# Substitutions in a minibinder against FabZ

A binder at this site had to cover exposed nonpolar side chains while accommodating the charged residues and backbone polar groups among them. The target was FabZ, the bacterial 3-hydroxyacyl-[acyl-carrier-protein] dehydratase, and the binder was a 64-residue protein with three helices. Every structure and binding outcome described here was computed rather than measured.

Target sequence: MSEQDWQSLDIKQILELLPHRYPFIMVDRILSVEPGVSIRGLKNVSINENFFQGHFPGEPVMPGVLMLEGMAQVGAILAYLTDREQTADKLVYFAGLDAVKFRRKVTPGDQLIYDLTVKKQKSRFWVMEGRAYVAEALAAEAQLMATFG

Starting binder: GESFWEEFEKLFDAIYDLFMKGLESDDGDELYEKLIEAIRDFISKYGISPTELSSLMIFFSFRR

Predicted complex (target, then binder):
């Protein structure tokens, strides 16, 4: 992948990095990447998402856990793009979450913007701060911890 | 014996503990190997994928 390619990524490039597939992939596009520092991704939230069938009848609301899943997927992409030698051909193993807050509902028609920044990295241990926005309003935030092998 | 969820909860706590120690320790490579071994043993025993395990980790963290 050339340096121009990882400044922004379309879904085909994302699928080359992530093992996640329909209906579990929670990111449509990467808007920008600064390796070792930060990444911004997006997901369009459609009425056709399968999780709206049960959450909730008559009032579709995106489950908060799936916003956290989307943050984790975007964070994994940042890790893969930051250190290809350490992460090549390896899977990201999630180790935990801290400081989880949900500040607003996300509904069909919304576009989620994921911002992930590296807080700490030591060897294969990664800590990232994650934030998700709709129209510049904060919808969710968390600290994500992961390793890869 | 123990149920899948009892063993998963033990794994979840062990992963978090090993991760936090690895961040603070000069012997992080040893702690990393212990963490990866625990994950791989669980995956092998129950026949789940690493992606499935990661999603369970996120779901379980949210429920706590």

Each trial altered the best binder so far, called the reference, which was initially the starting design.

## Trial 1: Tyr16Asp and Met20Gly

Within the binder, Tyr16Asp with Met20Gly decreased predicted affinity, and both were dropped. In helix 1, Tyr16 had hydrogen-bonded to the target's Asp98 and rested on its Met145, which the binder's Met20 grazed. The variant could not be placed reliably. Aspartate may have repelled Asp98, or glycine may have loosened the helix.

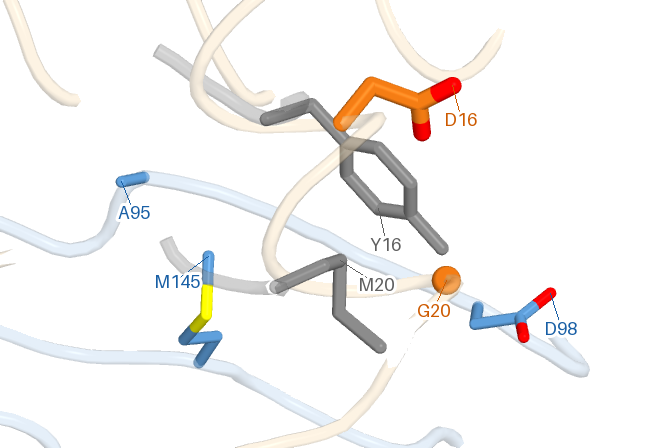
Tyr16Asp and Met20Gly near the target's Ala95, Asp98 and Met145, with old side chains gray, new ones orange and target residues blue. Dashes in these pictures mark polar contacts in a single prediction; some don't hold up in repeat predictions, and the text doesn't count them.

## Trial 2: Ile43Val

With Ile43Val, binding was expected to stay about level with the reference, which was retained. Ile43 in helix 2 only brushed the target's Tyr93, and the shorter valine made no lasting contact, suggesting that the lost methyl group had contributed little.

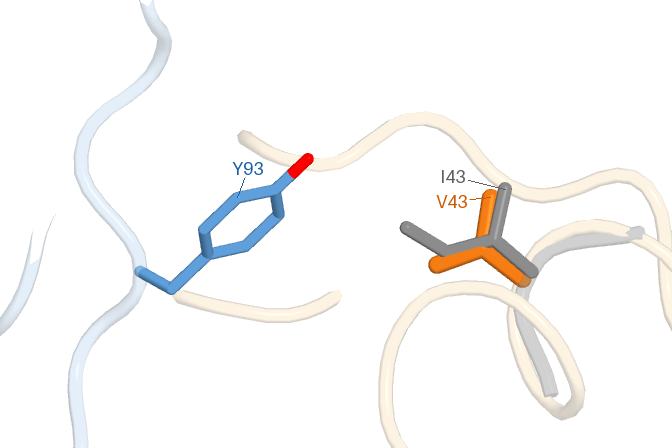
Ile43Val beside the target's Tyr93.

## Trial 3: Leu31Ile

Leu31Ile was roughly binding-neutral in the prediction and was not kept. Both isomers reached only lightly from helix 2 to the target's Phe125, so moving the side-chain branch apparently mattered little.

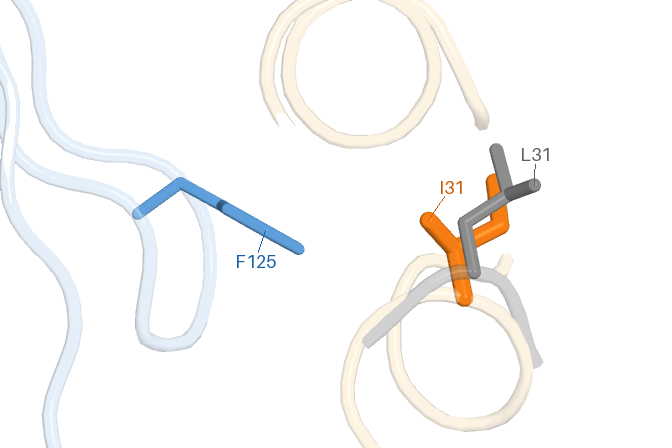
Leu31Ile beside the target's Phe125.

## Trial 4: Phe19Asp, Leu31Trp and Ile36Pro

Together, Phe19Asp, Leu31Trp and Ile36Pro lowered computed affinity and were discarded. Phe19 in helix 1 had covered the target's Ala95, Phe125, Trp126, Val127, Met145 and Ala146, while Ile36 in helix 2 lay against its Tyr93. No dependable binding position emerged. A charge on a nonpolar patch, a bulkier residue at 31 or a mid-helix proline could each have been responsible.

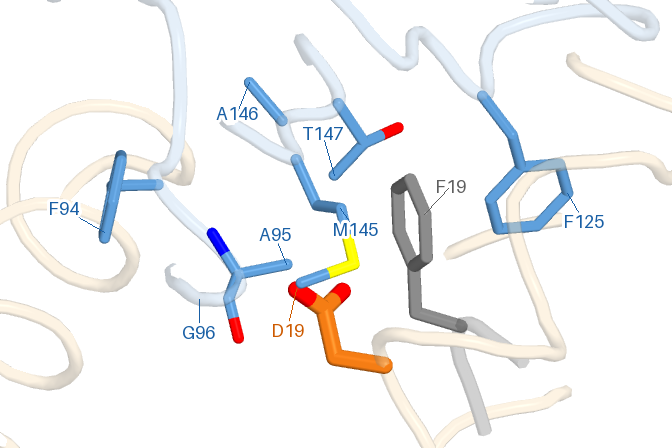
Phe19Asp, with the variant overlaid on the earlier pose, near the target's Ala95, Phe125 and Met145.

## Trial 5: Leu23Asp and Ile58Met

Once Leu23Asp and Ile58Met were introduced, binding was expected to decrease, so the reference stood. Leu23 in helix 1 had contacted the target's Lys120, Phe125 and Val127. Ile58 in helix 3 had nestled among its Leu68, Glu69, Phe94 and Leu97. The variant's placement was uncertain, and the effects of adding a charge and swapping a branched side chain for a flexible one could not be separated here.

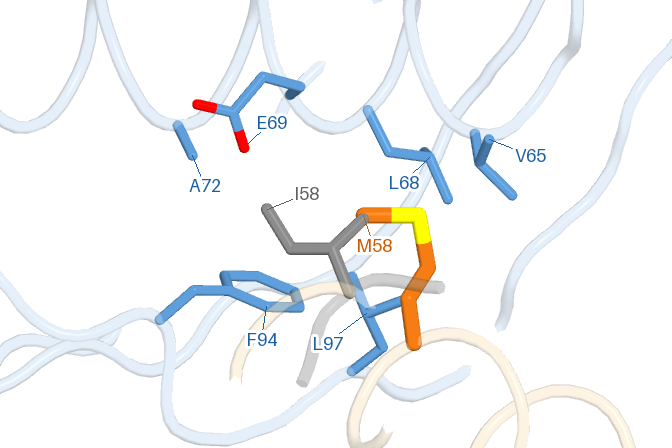
Ile58Met among the target's Leu68, Glu69, Phe94 and Leu97.

## Trial 6: Pro50Asn and Ser54Asn

Pro50Asn with Ser54Asn was a predicted gain for binding, and the variant became the reference. In helix 3, Asn50 kept proline's packing against the target's Leu91 and Tyr93 and added a hydrogen bond to its Val92 backbone. Where Ser54 had scarcely reached the target, Asn54 bonded to the backbone of Val92 and Phe94 and leaned on Phe94. An amide can both donate and accept hydrogen bonds, which probably suited this exposed strand, though neither substitution was tested alone.

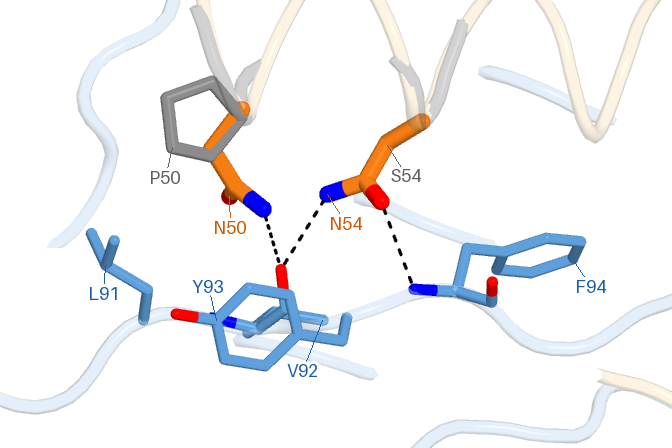
Pro50Asn and Ser54Asn along the target's strand from Leu91 to Phe94.

## Trial 7: Leu23Lys and Ile36Leu

The combination of Leu23Lys and Ile36Leu reduced modelled affinity and was set aside. Lys23 still met the target's Lys120 but lost leucine's contacts with Phe125 and Val127 and its backbone hydrogen bond to Lys122. Leu36 stayed on the target's Tyr93 and also reached Gly149. Lost nonpolar packing at 23, with like charges brought together, seemed the likelier cause.

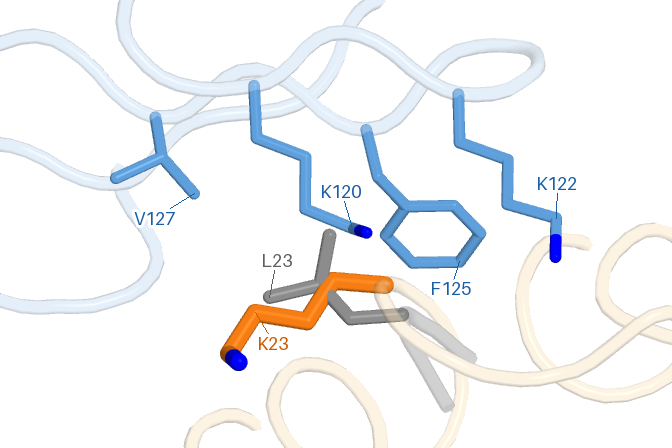
Leu23Lys near the target's Lys120, Lys122, Phe125 and Val127.

## Trial 8: Phe19Met and Asp26Gln

With Phe19Met and Asp26Gln, binding was expected to fall below the reference, and neither was adopted. Met19 covered much the same target patch as phenylalanine, exchanging Val127 for Trp126. In the binder's first loop, Gln26 skimmed the target's Lys122 as aspartate had. Losing either the rigid ring or the negative charge near that lysine may have been costly.

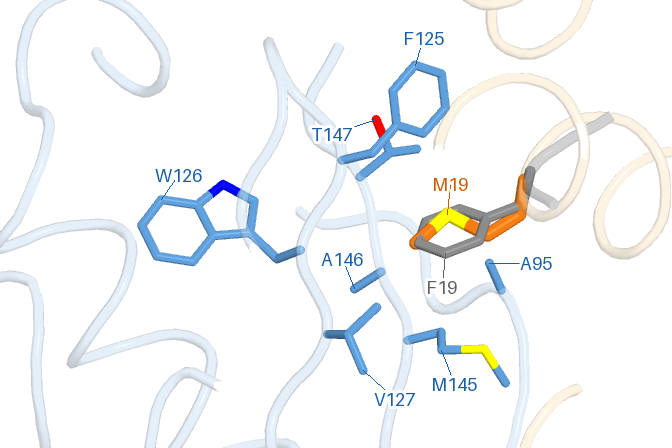
Phe19Met against the target's Ala95, Phe125, Trp126, Val127 and Met145.

## Trial 9: Ile36Lys

Ile36Lys was a large predicted gain for binding and gave the new reference. Like isoleucine, lysine packed against the target's Tyr93. The binder's Tyr32 and Leu35 now met that ring too, and its Asp26 formed a salt bridge with the target's Lys122, although Tyr32 lost its hold on the target's Phe148. Lysine's methylene chain may have covered the ring while its charge stayed solvated, but the contacts did not fully explain so large an effect.

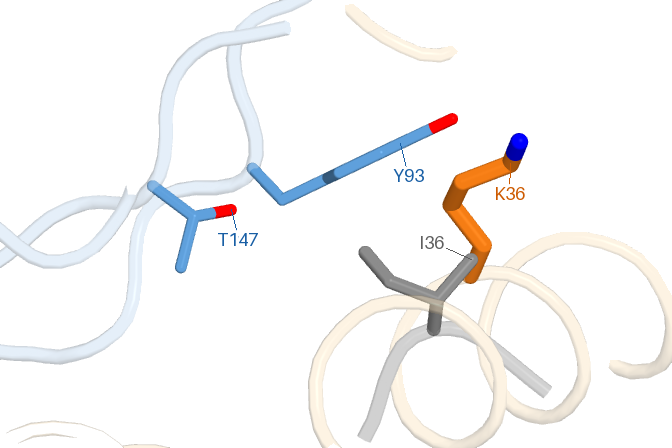
Ile36Lys near the target's Tyr93 and Thr147.

## Trial 10: Leu23Asp

On its own, Leu23Asp sharply decreased predicted affinity and was rejected. Leucine had packed against the target's Lys120, Phe125 and Val127, whereas the aspartate variant had no trustworthy bound arrangement. Together with the Lys23 result, this suggested that the position needed nonpolar bulk, despite the lysines nearby. This substitution could also have accounted for trial 5, leaving Ile58Met unresolved.

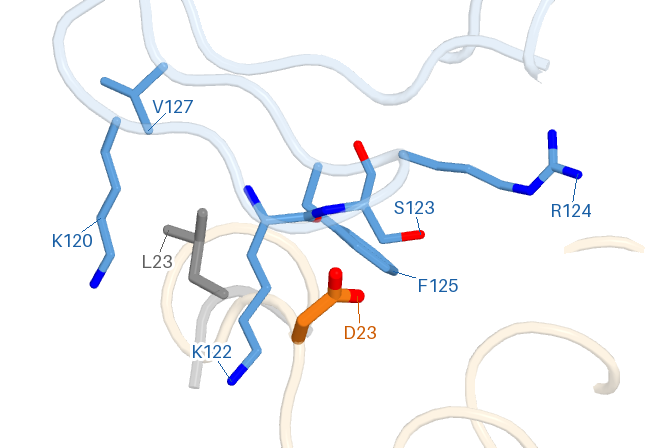
Leu23Asp, with the variant overlaid on the earlier pose, near the target's Lys120, Phe125 and Val127.

## Trial 11: Tyr16Arg and Ser55Ala

After Tyr16Arg and Ser55Ala, binding was expected to remain about level, so the reference was unchanged. Arg16 kept tyrosine's contact with the target's Met145 and added a salt bridge to Asp98. In helix 3, Ala55 met the target's Phe24, whereas serine had grazed Glu69. The new charge pair brought no evident net benefit, perhaps because water competed for it.

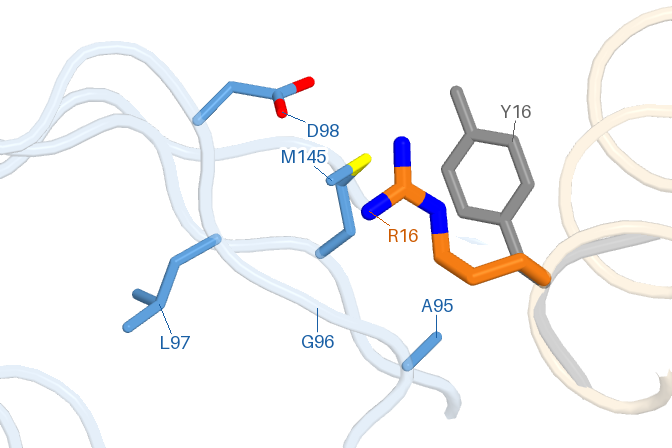
Tyr16Arg near the target's Asp98 and Met145.

## Trial 12: Tyr16Trp and Thr51Arg

Tyr16Trp with Thr51Arg was approximately binding-neutral as modelled and was not carried forward. The larger Trp16 ring touched the target's Gly96 as well as Met145. In helix 3, position 51 moved from the target's His20 to its Phe24, and the binder's Phe59 left the target's Val65. These gains and losses may have cancelled.

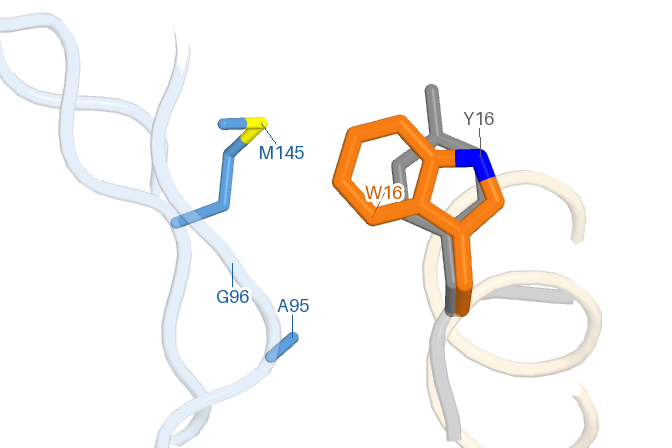
Tyr16Trp near the target's Ala95, Gly96 and Met145.

## Trial 13: Phe19Gln and Leu31Glu

Jointly, Phe19Gln and Leu31Glu greatly lowered computed affinity and were discarded. Gln19 hydrogen-bonded to the target's Thr147 and the backbone of Tyr93 and Gly96, but gave up Phe125, Trp126, Val127 and Met145. Glu31 lost leucine's faint contact with Phe125, and the binder's Leu35 and Lys36 came off Tyr93. The new hydrogen bonds apparently could not replace the nonpolar packing, though the share due to each substitution was unknown.

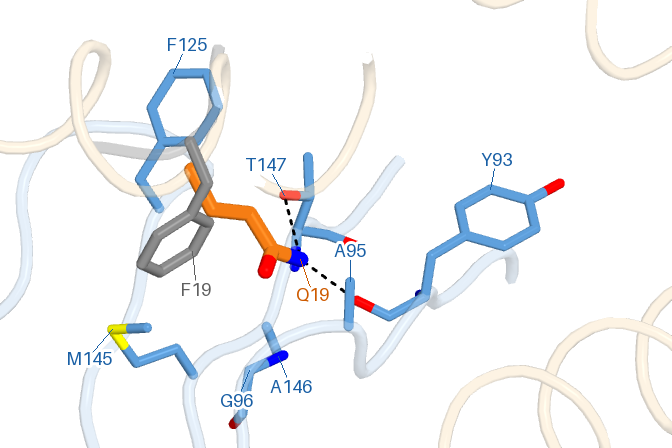
Phe19Gln near the target's Tyr93, Gly96, Phe125 and Thr147.

## Trial 14: Tyr16Arg, Gly28Pro and Leu35Ile

With Tyr16Arg, Gly28Pro and Leu35Ile, binding was expected to increase, and all three entered the reference. Arg16 traded packing on the target's Met145 for a salt bridge to Asp98. At the start of helix 2, where proline is generally well tolerated, Pro28 lay against the target's Ser123 and Phe125, the latter only grazed by glycine. Ile35 added Phe125 to leucine's contact with Tyr93, and the binder's Asp29 engaged the target's Ser123 and Arg124.

Since Tyr16Arg had been part of a neutral pair in trial 11, better coverage of Phe125 was a plausible explanation, though no substitution was isolated.

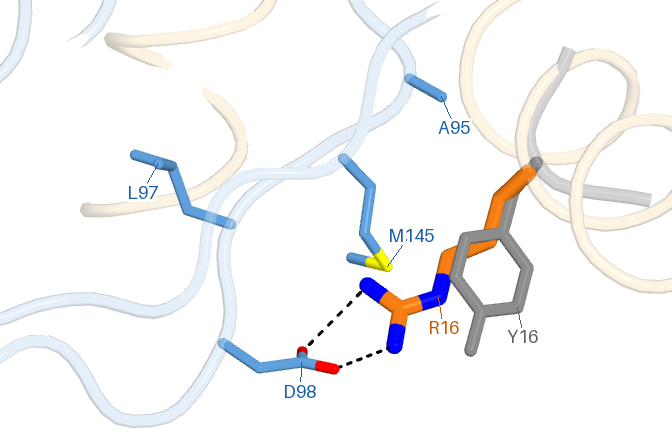
Tyr16Arg near the target's Leu97, Asp98 and Met145.

## Trial 15: Glu24Met

Glu24Met was essentially binding-neutral in the prediction and was not retained. At the end of helix 1, glutamate had skimmed the target's Lys120 and Lys122, and methionine skimmed only Lys122. The negative charge therefore seemed dispensable.

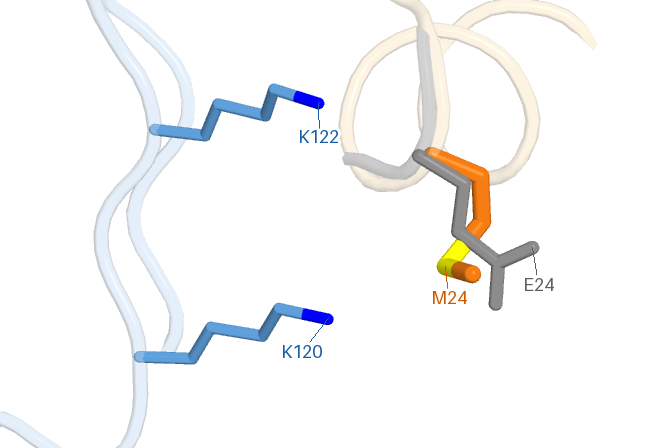
Glu24Met near the target's Lys120 and Lys122.

## Trial 16: Ile15Leu, Tyr32His and Thr51Val

The combined Ile15Leu, Tyr32His and Thr51Val change markedly decreased predicted affinity, and the reference stood. In helix 1, Leu15 loosened isoleucine's contact with the target's Ala95. His32 kept tyrosine's target partners, adding Phe148 and a hydrogen bond to Thr147, while Val51 sat more closely on the target's Pro19 and His20. Elsewhere, the binder's Leu23 left Phe125 and its Ile35 left Tyr93. Poorer packing on these rings may have outweighed the additions, but no single cause could be assigned.

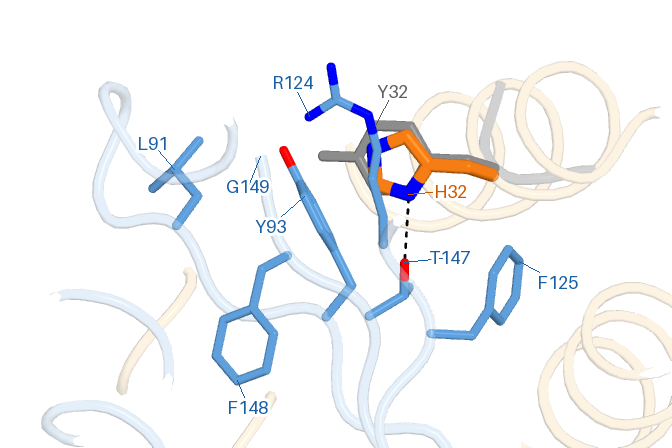
Tyr32His among the target's Tyr93, Arg124, Phe125, Thr147 and Phe148.

## Trial 17: Leu31Tyr

With Leu31Tyr, binding was expected to stay about level with the reference, which remained in place. The aromatic ring reached the target's Phe125 no better than leucine had, consistent with a peripheral position.

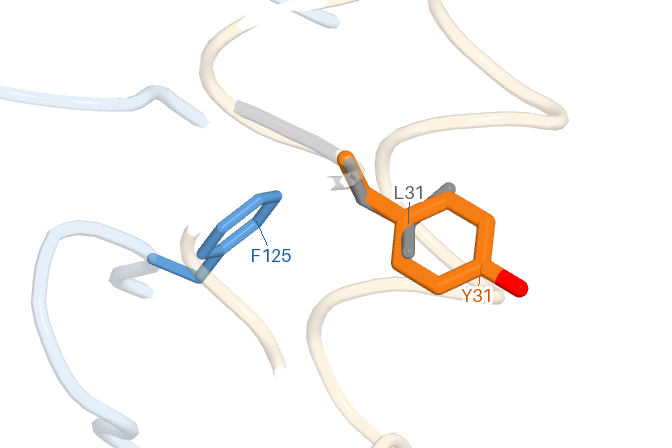
Leu31Tyr beside the target's Phe125.

## Trial 18: Arg40Glu and Ser61Asn

Arg40Glu with Ser61Asn was close to binding-neutral as computed, and neither was kept. In helix 2, Glu40 hydrogen-bonded to the target's Tyr93, where arginine had no persistent contact. In helix 3, Asn61 reproduced serine's packing on the target's Gly96 and Leu97 and its bond to the Leu97 backbone. The binder's Met57 lost the target's Ala95, possibly offsetting any benefit.

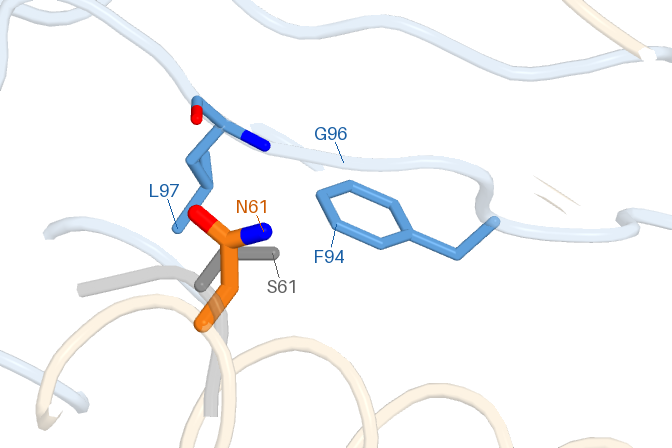
Ser61Asn near the target's Phe94, Gly96 and Leu97.

## The resulting design

The best design came from trial 14 and carried Tyr16Arg, Gly28Pro, Leu35Ile, Ile36Lys, Pro50Asn and Ser54Asn. It was predicted to bind far better than the starting design, with a confidently modelled interface.

Final binder: GESFWEEFEKLFDAIRDLFMKGLESDDPDELYEKIKEAIRDFISKYGISNTELNSLMIFFSFRR

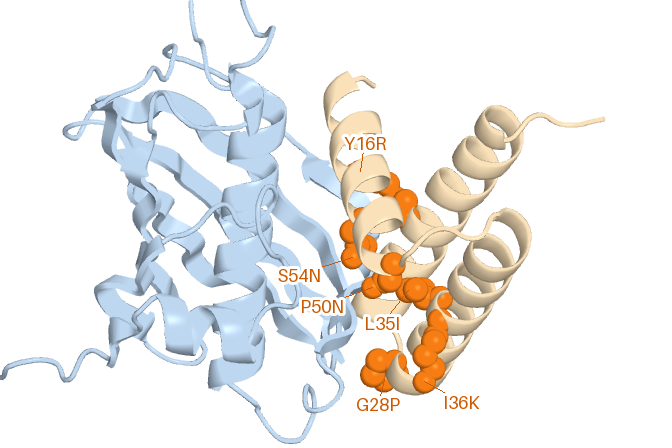
The final complex, with the target pale blue, the binder pale orange and side chains that differ from the start shown as orange spheres.

## What the predictions favored

The predictions favored nonpolar coverage of the target's strands. The binder's Phe19 and Leu23 covered the region around the target's Phe125 and Val127, while its Pro28, Tyr32, Ile35 and Lys36 lay across Phe125 and Tyr93. Lysine at 36 gave the clearest benefit from a single substitution. Asparagines at binder positions 50 and 54 were favored as a pair, offering amides to the target's Val92 and Phe94 backbone. The binder's Ile58 and Phe62 supplied nonpolar bulk near the target's Leu68, although their importance was not tested separately.

There was more latitude at binder positions 24, 31 and 43, and position 16 accommodated an aromatic ring or arginine. The predictions argued most directly against aspartate at 23. Variants with lysine there, aspartate at 16 or any tested replacement for Phe19 also fared worse, though always alongside other substitutions. Overall, they favored adding hydrogen bonds only where the packing on the target's Tyr93 and Phe125 was preserved.